The target is the single-stranded DNA-binding protein of Prevotella pallens. Its binding site combines a helix, neighboring strands and loops, and the binder is a nanobody.

Target sequence: MNKVMLIGYVGKEPEVHYYDTDQCVASFPLATTERGYTLANGTKVPDHTDWHDIVLFKNLSKYAEKYIHKGDKLYVEGRVRYRNYDDKKGIRRQVTEIYVDSLEWLATSKKNEVSNVGTDDPLPMTDNIDNFK

Starting nanobody: QVQLQESGGGVVGPGGSLRLACAFSGRTSGIQISAWFRQTPGEERDFVAAIFTLRGYTSYGDFVEGRFTITRDNAKNTVNLQMNFLKPEDTADYYCAAALRITADGEYDYWGQGTQVTVSS

Predicted starting complex, target first:
């Protein structure tokens, strides 16, 4: 069995790489934090944050481009993968990646919400212009 | 645990409009995405439209071409599909679906029984 389950916060906007007309891979870092505490002798142990390389395929990669944003709290479930490569200097590197099979949004920013409650109005047609002054 | 019931199907002439509704009952608080699919006999189901619960983003199949609008009414616990400028090619059984998680394979956990839409020439 190869199973990984993480709850954490999206650290950067997802990067999306297209390798065919309608196929892509998305990736982003996910932060998990273990809270610090104080030992009986008064010693303080600080918070510890781990960064996980999240990789999305198929439907998840297509959704990531539009729907996953920095600061989102996610539950991700998938498999751990180890990939080796030689860098530009010929040094062997290993990356640990989490290949996601399913995910769930646990929290998101209010400004990223879009809702058409009980209306026939169409969605906005032009979204690239309204960010200028 | 989640039950879906479609309504609003029927017969309409070309260029006409219909509004489909999908009523949710049971434990609905965990739904992450809701969708409409359609199917003609002997073919695979076609994706029509989806709406995300938390963000409210929508996605449409290419054949929709701006003619359909998916909306969610949280107060009535319904997901609606407004279909305008209907064509004979839109004749199909329409199904609503919902999922508790977004999966790489695009699987949905709950399905309605479907409602027939017929666009007659």
């Amino acid at each position: 069995m190869n199973k990984v389950m993480l709850i954490g916060y999206v650290g950067k906007e997802p990067e999306v790489h297209y390798y065919d007309t309608d196929q892509c891979v998305a990736s982003f870092p996910l932060a998990t934090t273990e809270r610090g505490y104080t030992l009986a002798n008064g010693t303080k142990v600080p918070d510890h944050t781990d960064w996980h390389d999240i990789v999305l395929f198929k439907n998840l990669s297509k959704y990531a481009e539009k729907y996953i944003h920095k600061g989102d709290k996610l539950y991700v479930e998938g498999r751990v993968r180890y990939r080796n490569y030689d860098d530009k200097k010929g040094i062997r590197r290993q990356v640990t990646e989490i290949y996601v099979d399913s995910l769930e949004w646990l929290a998101t920013s209010k400004k990223n919400e879009v809702s058409n409650v009980g209306t026939d109005d169409p969605l906005p047609m032009t979204d690239n212009i309204d960010n200028f002054k | 645990q989640v039950q879906l019931q479609e309504s609003g199907g029927g017969v309409v002439g070309p260029g006409g409009s219909l509004r489909l509704a999908c009523a949710f009952s049971g434990r609905t608080s965990g739904i992450q995405i809701s969708a409409w699919f359609r199917q003609t006999p002997g073919e695979e189901r076609d994706f029509v439209a989806a709406i995300f619960t938390l963000r409210g983003y929508t996605s449409y199949g290419d054949f929709v071409e701006g003619r359909f609008t998916i909306t969610r009414d949280n107060a009535k616990n319904t997901v609606n599909l407004q279909m305008n400028f209907l064509k004979p090619e839109d004749t199909a059984d329409y199904y609503c679906a919902a999922a508790l998680r977004i999966t790489a394979d695009g699987e949905y956990d709950y399905w309605g029984q479907g409602t027939q839409v017929t666009v007659s020439s």

The target's helix presents Leu60, Tyr63 and Tyr67, and a strand runs from Val100 to Leu106. All structures and binding effects here are predicted by computation, not measured in a laboratory. Each variant alters the parent sequence, meaning the best nanobody so far, and is compared with it.

Problem: What do F52R and R55G do together in CDR2?

Solution: Predicted binding is weaker. Binder Phe52 lies against target Tyr63, Tyr67 and Trp105. Arg52 gives up Tyr63 but takes over Arg55's salt bridge to target Asp72 and hydrogen bond to the Tyr67 backbone. Gly55 makes little contact, and relocating the charge apparently fails to compensate.

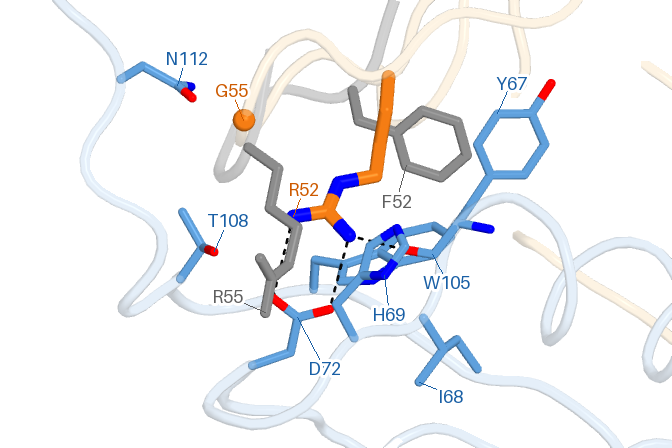
R55G and F52R near target Tyr67, Asp72 and Trp105, with old side chains gray, new ones orange and target residues blue. The close-ups each come from a single predicted structure, whose polar contacts are dashed; the text counts only contacts that most of the models share.

Problem: How does Y57F in CDR2 fare with T103V in CDR3?

Solution: Predicted binding is much weaker. Binder Tyr57 rests on target Tyr67 and Val114, while Thr103 only grazes the site. Both changes remove a hydroxyl, but the variant cannot be placed reliably, leaving the cause unclear.

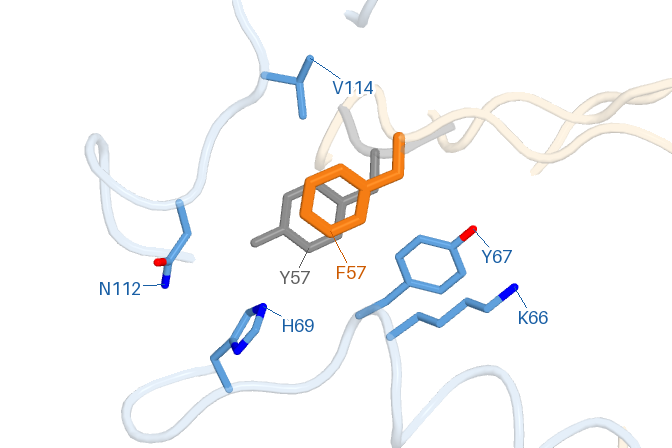
Y57F near target Tyr67 and Val114.

Problem: What follows from Y57R with A104L in CDR3?

Solution: The pair weakens predicted binding. Binder Leu104 adds contact with target Phe57, while Arg57 keeps target Tyr67 but loses Val114. The nanobody shifts, breaking its Arg19 salt bridge to target Asp120 and its Thr58 hydrogen bond to Tyr67. These losses may outweigh the gain.

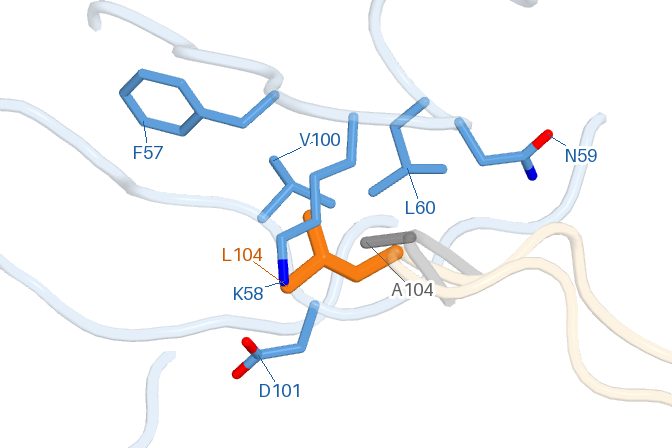
A104L near target Phe57, Lys58 and Leu60.

Problem: What if T58E in CDR2 accompanies R101G in CDR3?

Solution: Binding is predicted to be far weaker, with no dependable pose. In the parent sequence, Thr58 bonds through its backbone to target Tyr67, and Arg101 contacts target Tyr75 and Ser102 while pairing with Glu77. Glycine cannot supply that salt bridge, a plausible cost, though neither change is tested alone.

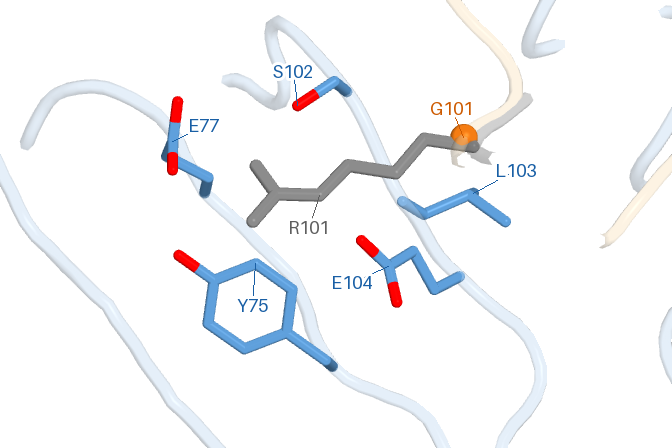
R101G near target Tyr75, Glu77 and Ser102.

Problem: What does R55W do alone?

Solution: Predicted binding becomes much weaker. Binder Arg55 pairs with target Asp72 and hydrogen-bonds to Thr108 and the Tyr67 backbone. The variant's placement is uncertain, but a bulky, neutral ring probably suits these polar partners poorly.

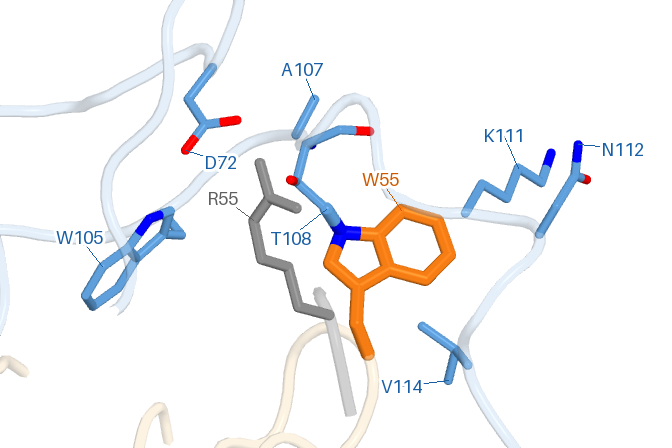
R55W near target Asp72, Trp105 and Thr108.

Problem: How do Q32I in CDR1 and G56N in CDR2 fare?

Solution: They give far weaker predicted binding and no trustworthy pose. Binder Gln32 lies against target Glu104 and hydrogen-bonds to the Trp105 backbone, a bond isoleucine's side chain cannot make. Binder Gly56 only brushes target Val114, though losing its flexibility could also matter.

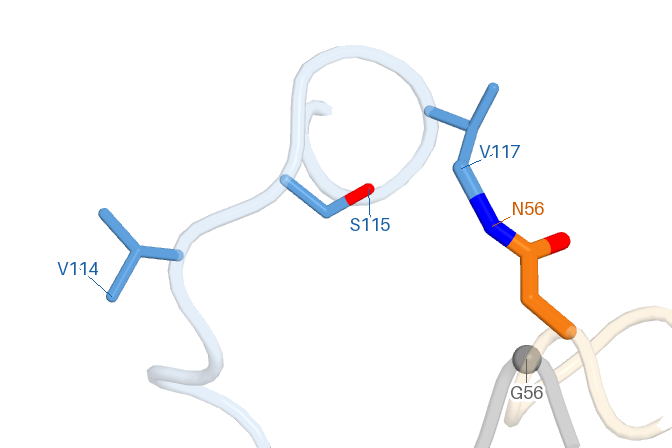
G56N near target Val114, Ser115 and Val117.

Problem: What happens with L54Y and R55N in CDR2?

Solution: Predicted binding is weaker, and the new contacts are uncertain. Binder Leu54 sits against target Trp105 and Thr108. Tyrosine needs more room there, while Asn55 lacks the charge to pair with target Asp72. Either change could contribute.

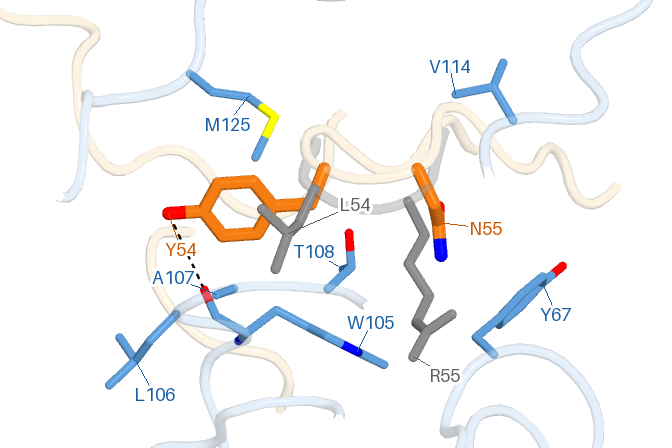
R55N and L54Y near target Tyr67, Trp105 and Thr108.

Problem: What about R55K with Y57S?

Solution: Predicted binding is stronger, and this variant becomes the parent sequence. Binder Lys55 preserves the salt bridge to target Asp72 and the bond to the Tyr67 backbone, losing the Thr108 hydrogen bond but adding contact with Trp105. The smaller Ser57 still meets target Tyr67, though not Val114. The nanobody shifts, and its Arg19 leaves target Asp120. Keeping a flexible positive side chain probably helps, but neither change can be credited alone.

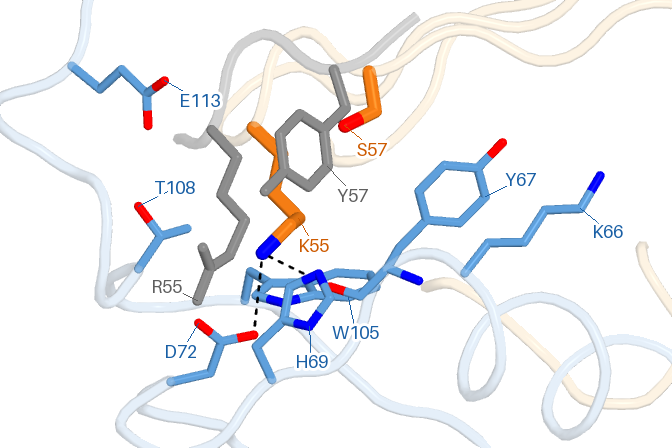
R55K and Y57S near target Tyr67, Asp72 and Trp105.

Problem: What comes of combining F52Q with S57Y?

Solution: Much weaker binding is predicted. Binder Gln52 scarcely reaches target Tyr63 and Trp105, where phenylalanine nestled, and Tyr57 touches target Tyr67 as serine did. The binder moves, and its Lys55 loses the bond to that tyrosine's backbone, suggesting a loosened CDR2.

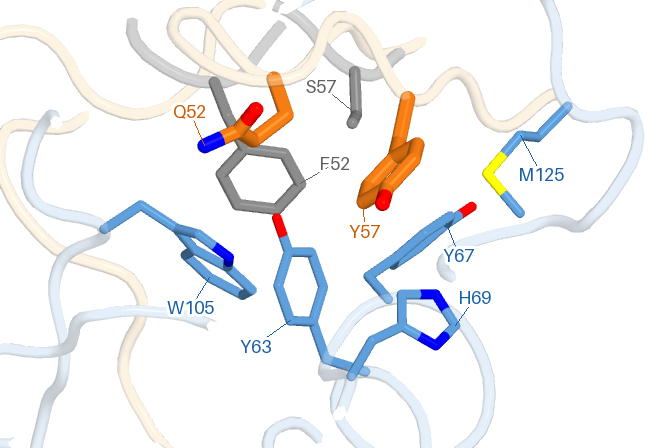
F52Q and S57Y near target Tyr63, Tyr67 and Trp105.

Problem: How does F52I fare by itself?

Solution: It weakens predicted binding. In a shifted pose, binder Ile52 meets target Tyr63, Tyr67 and Trp105, just as Phe52 does. The contacts alone do not explain the result, though a branched side chain may fit these rings less well.

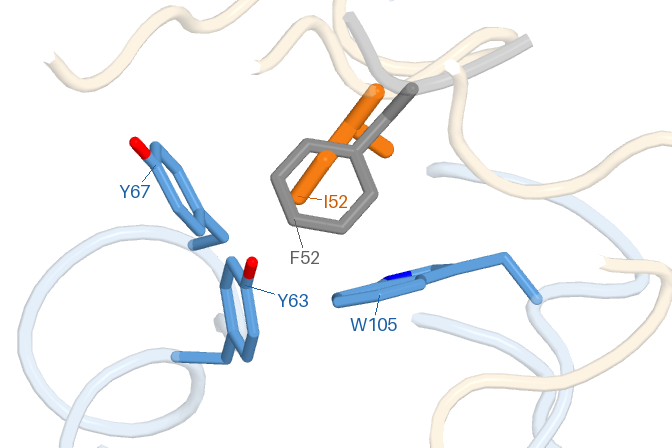
F52I near target Tyr63, Tyr67 and Trp105.

Problem: What do Q32R and F52A do together?

Solution: Predicted binding is far weaker, with no reliable arrangement of the complex. Alanine is probably too short to reach the target rings that Phe52 touches, and arginine may disrupt binder Gln32's bond to the target Trp105 backbone.

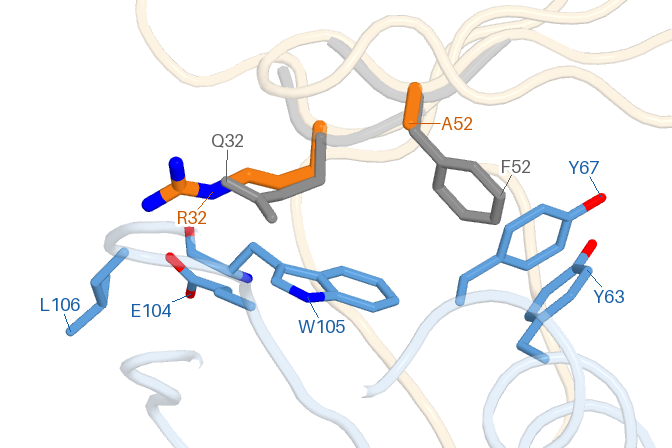
Q32R and F52A, overlaid on the parent's pose, near target Tyr63, Tyr67, Glu104 and Trp105.

Problem: And if Q32R comes with I102L in CDR3?

Solution: Predicted binding is again much weaker, and the pose is unresolved. Binder Ile102 sits among target Leu60, Tyr63, Leu103 and Trp105, bonding backbone to backbone with Leu103. Leucine's different branching could disturb this fit, but Q32R may equally be responsible.

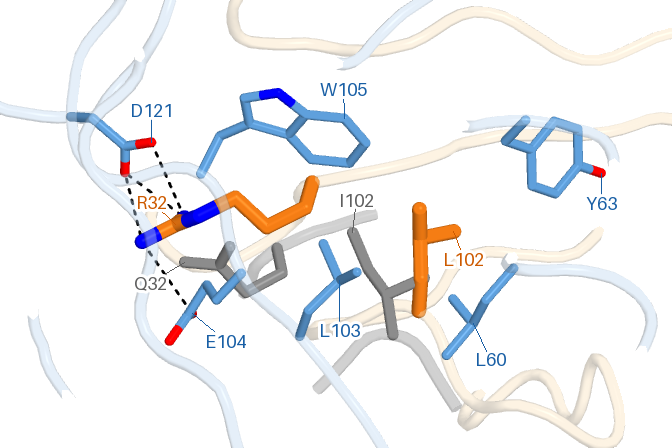
I102L and Q32R near target Leu60, Tyr63, Leu103 and Trp105.

Problem: What is the effect of I102R alone?

Solution: This change makes predicted binding far weaker. No convincing pose emerges, but the largely nonpolar target pocket around binder Ile102 probably accommodates a long, charged side chain poorly.

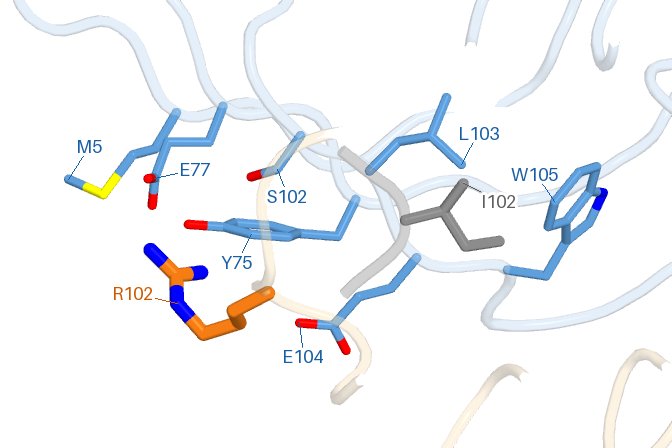
I102R, overlaid on the parent's pose, near target Tyr75, Leu103 and Trp105.

Problem: How does L54R fare with G106R in CDR3?

Solution: The variant has much weaker predicted binding. Binder Leu54 now lies along target Trp105 through Thr108, whereas Arg54 keeps only Trp105 and Leu106. Binder Arg106 gains a hydrogen bond to target Asn59, which glycine hardly reaches. However, the nanobody shifts, its Phe52 and Ile102 leave target Trp105, and its Thr58 loses the bond to Tyr67. The new bond seems insufficient compensation.

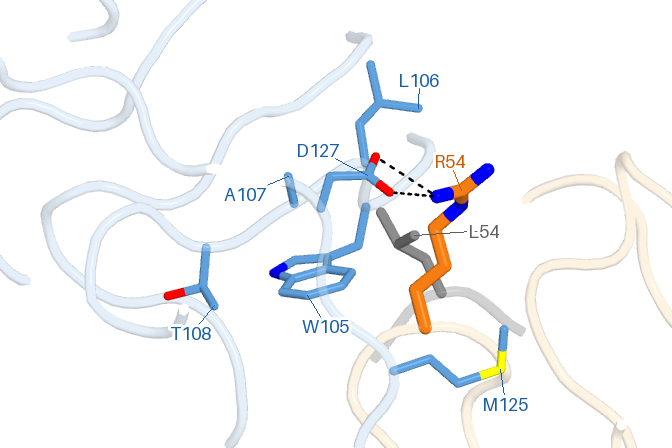
L54R near target Trp105, Leu106, Ala107 and Thr108.

Problem: What happens when F52Q is paired with A104L?

Solution: Predicted binding is stronger, and both changes enter the parent sequence. Binder Gln52 leaves target Trp105 but stays against Tyr63 and Tyr67, and its amide hydrogen-bonds to Tyr63. Binder Leu104 keeps alanine's backbone bonds to target Asn59 and Asp101 and extends its nonpolar contact to Phe57. As the pose adjusts, binder Lys55 loses its salt bridge and Ile102 loses target Trp105. Each change appeared earlier in a variant with weaker predicted binding, so their value seems to depend on the surrounding sequence.

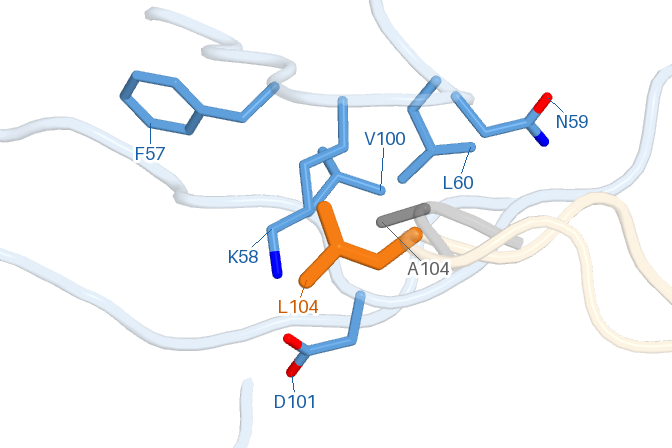
A104L near target Phe57, Lys58, Asn59 and Leu60.

Problem: What do I102K and G106R do together?

Solution: They leave predicted binding far weaker, without a credible pose. Lysine brings charge where binder Ile102 meets target Leu60, Tyr63 and Leu103, echoing I102R. Replacing binder Gly106, which only skims target Asn59, may also contribute.

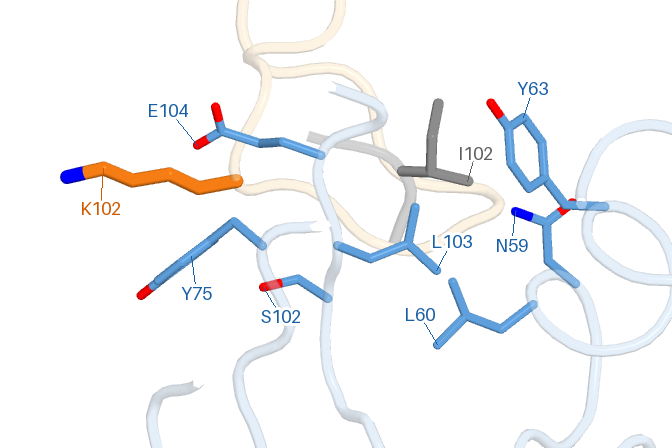
I102K, overlaid on the parent's pose, near target Leu60, Tyr63 and Leu103.

Problem: How does G56R fare in CDR2?

Solution: It strengthens predicted binding and is kept. Binder Gly56 hardly reaches target Leu123, whereas Arg56 lies against it. The arginine forms no salt bridge, so the benefit may come from the hydrocarbon part of its side chain.

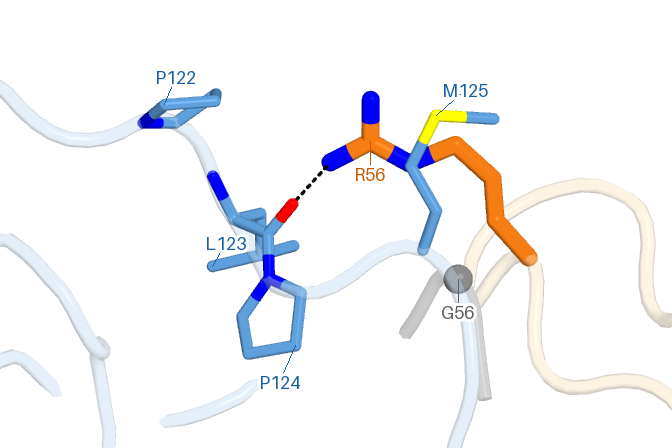
G56R near target Pro122, Leu123, Pro124 and Met125.

The best design overall carries F52Q, R55K, G56R, Y57S and A104L. Its predicted binding is much stronger than the starting nanobody's, and its interface is modelled with confidence.

Final nanobody: QVQLQESGGGVVGPGGSLRLACAFSGRTSGIQISAWFRQTPGEERDFVAAIQTLKRSTSYGDFVEGRFTITRDNAKNTVNLQMNFLKPEDTADYYCAAALRITLDGEYDYWGQGTQVTVSS

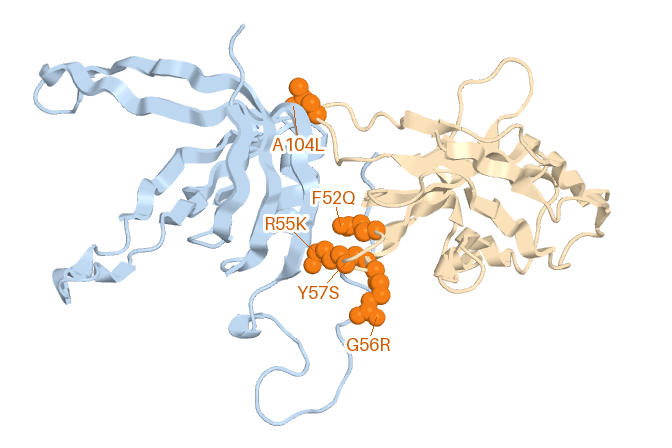
The whole final complex, with the target pale blue, the binder pale orange and side chains that differ from the start as orange spheres.

The predictions favor a CDR3 that bonds through its backbone to target Asn59, Asp101 and Leu103 and offers nonpolar side chains: Ile102 for target Leu60, Tyr63 and Leu103, and Leu104 for target Phe57. Complementary charges flank them, with binder Arg101 facing target Glu77 and Glu104, and binder Asp105 facing target Lys58. In CDR1, Gln32 supplies a hydrogen bond to the target Trp105 backbone.

In CDR2, they favor nonpolar Leu54 against target Trp105, long, positive Lys55 and small Ser57 beside target Tyr67, and Arg56 reaching target Leu123. Binder Gln52 suits target Tyr63 when accompanied by Leu104. The clearest things to avoid are a positive charge at binder position 102, tryptophan at 55 and isoleucine at 52. Replacing binder Gln32, Leu54 or Arg101 also looks unfavorable, although that evidence comes only from paired changes.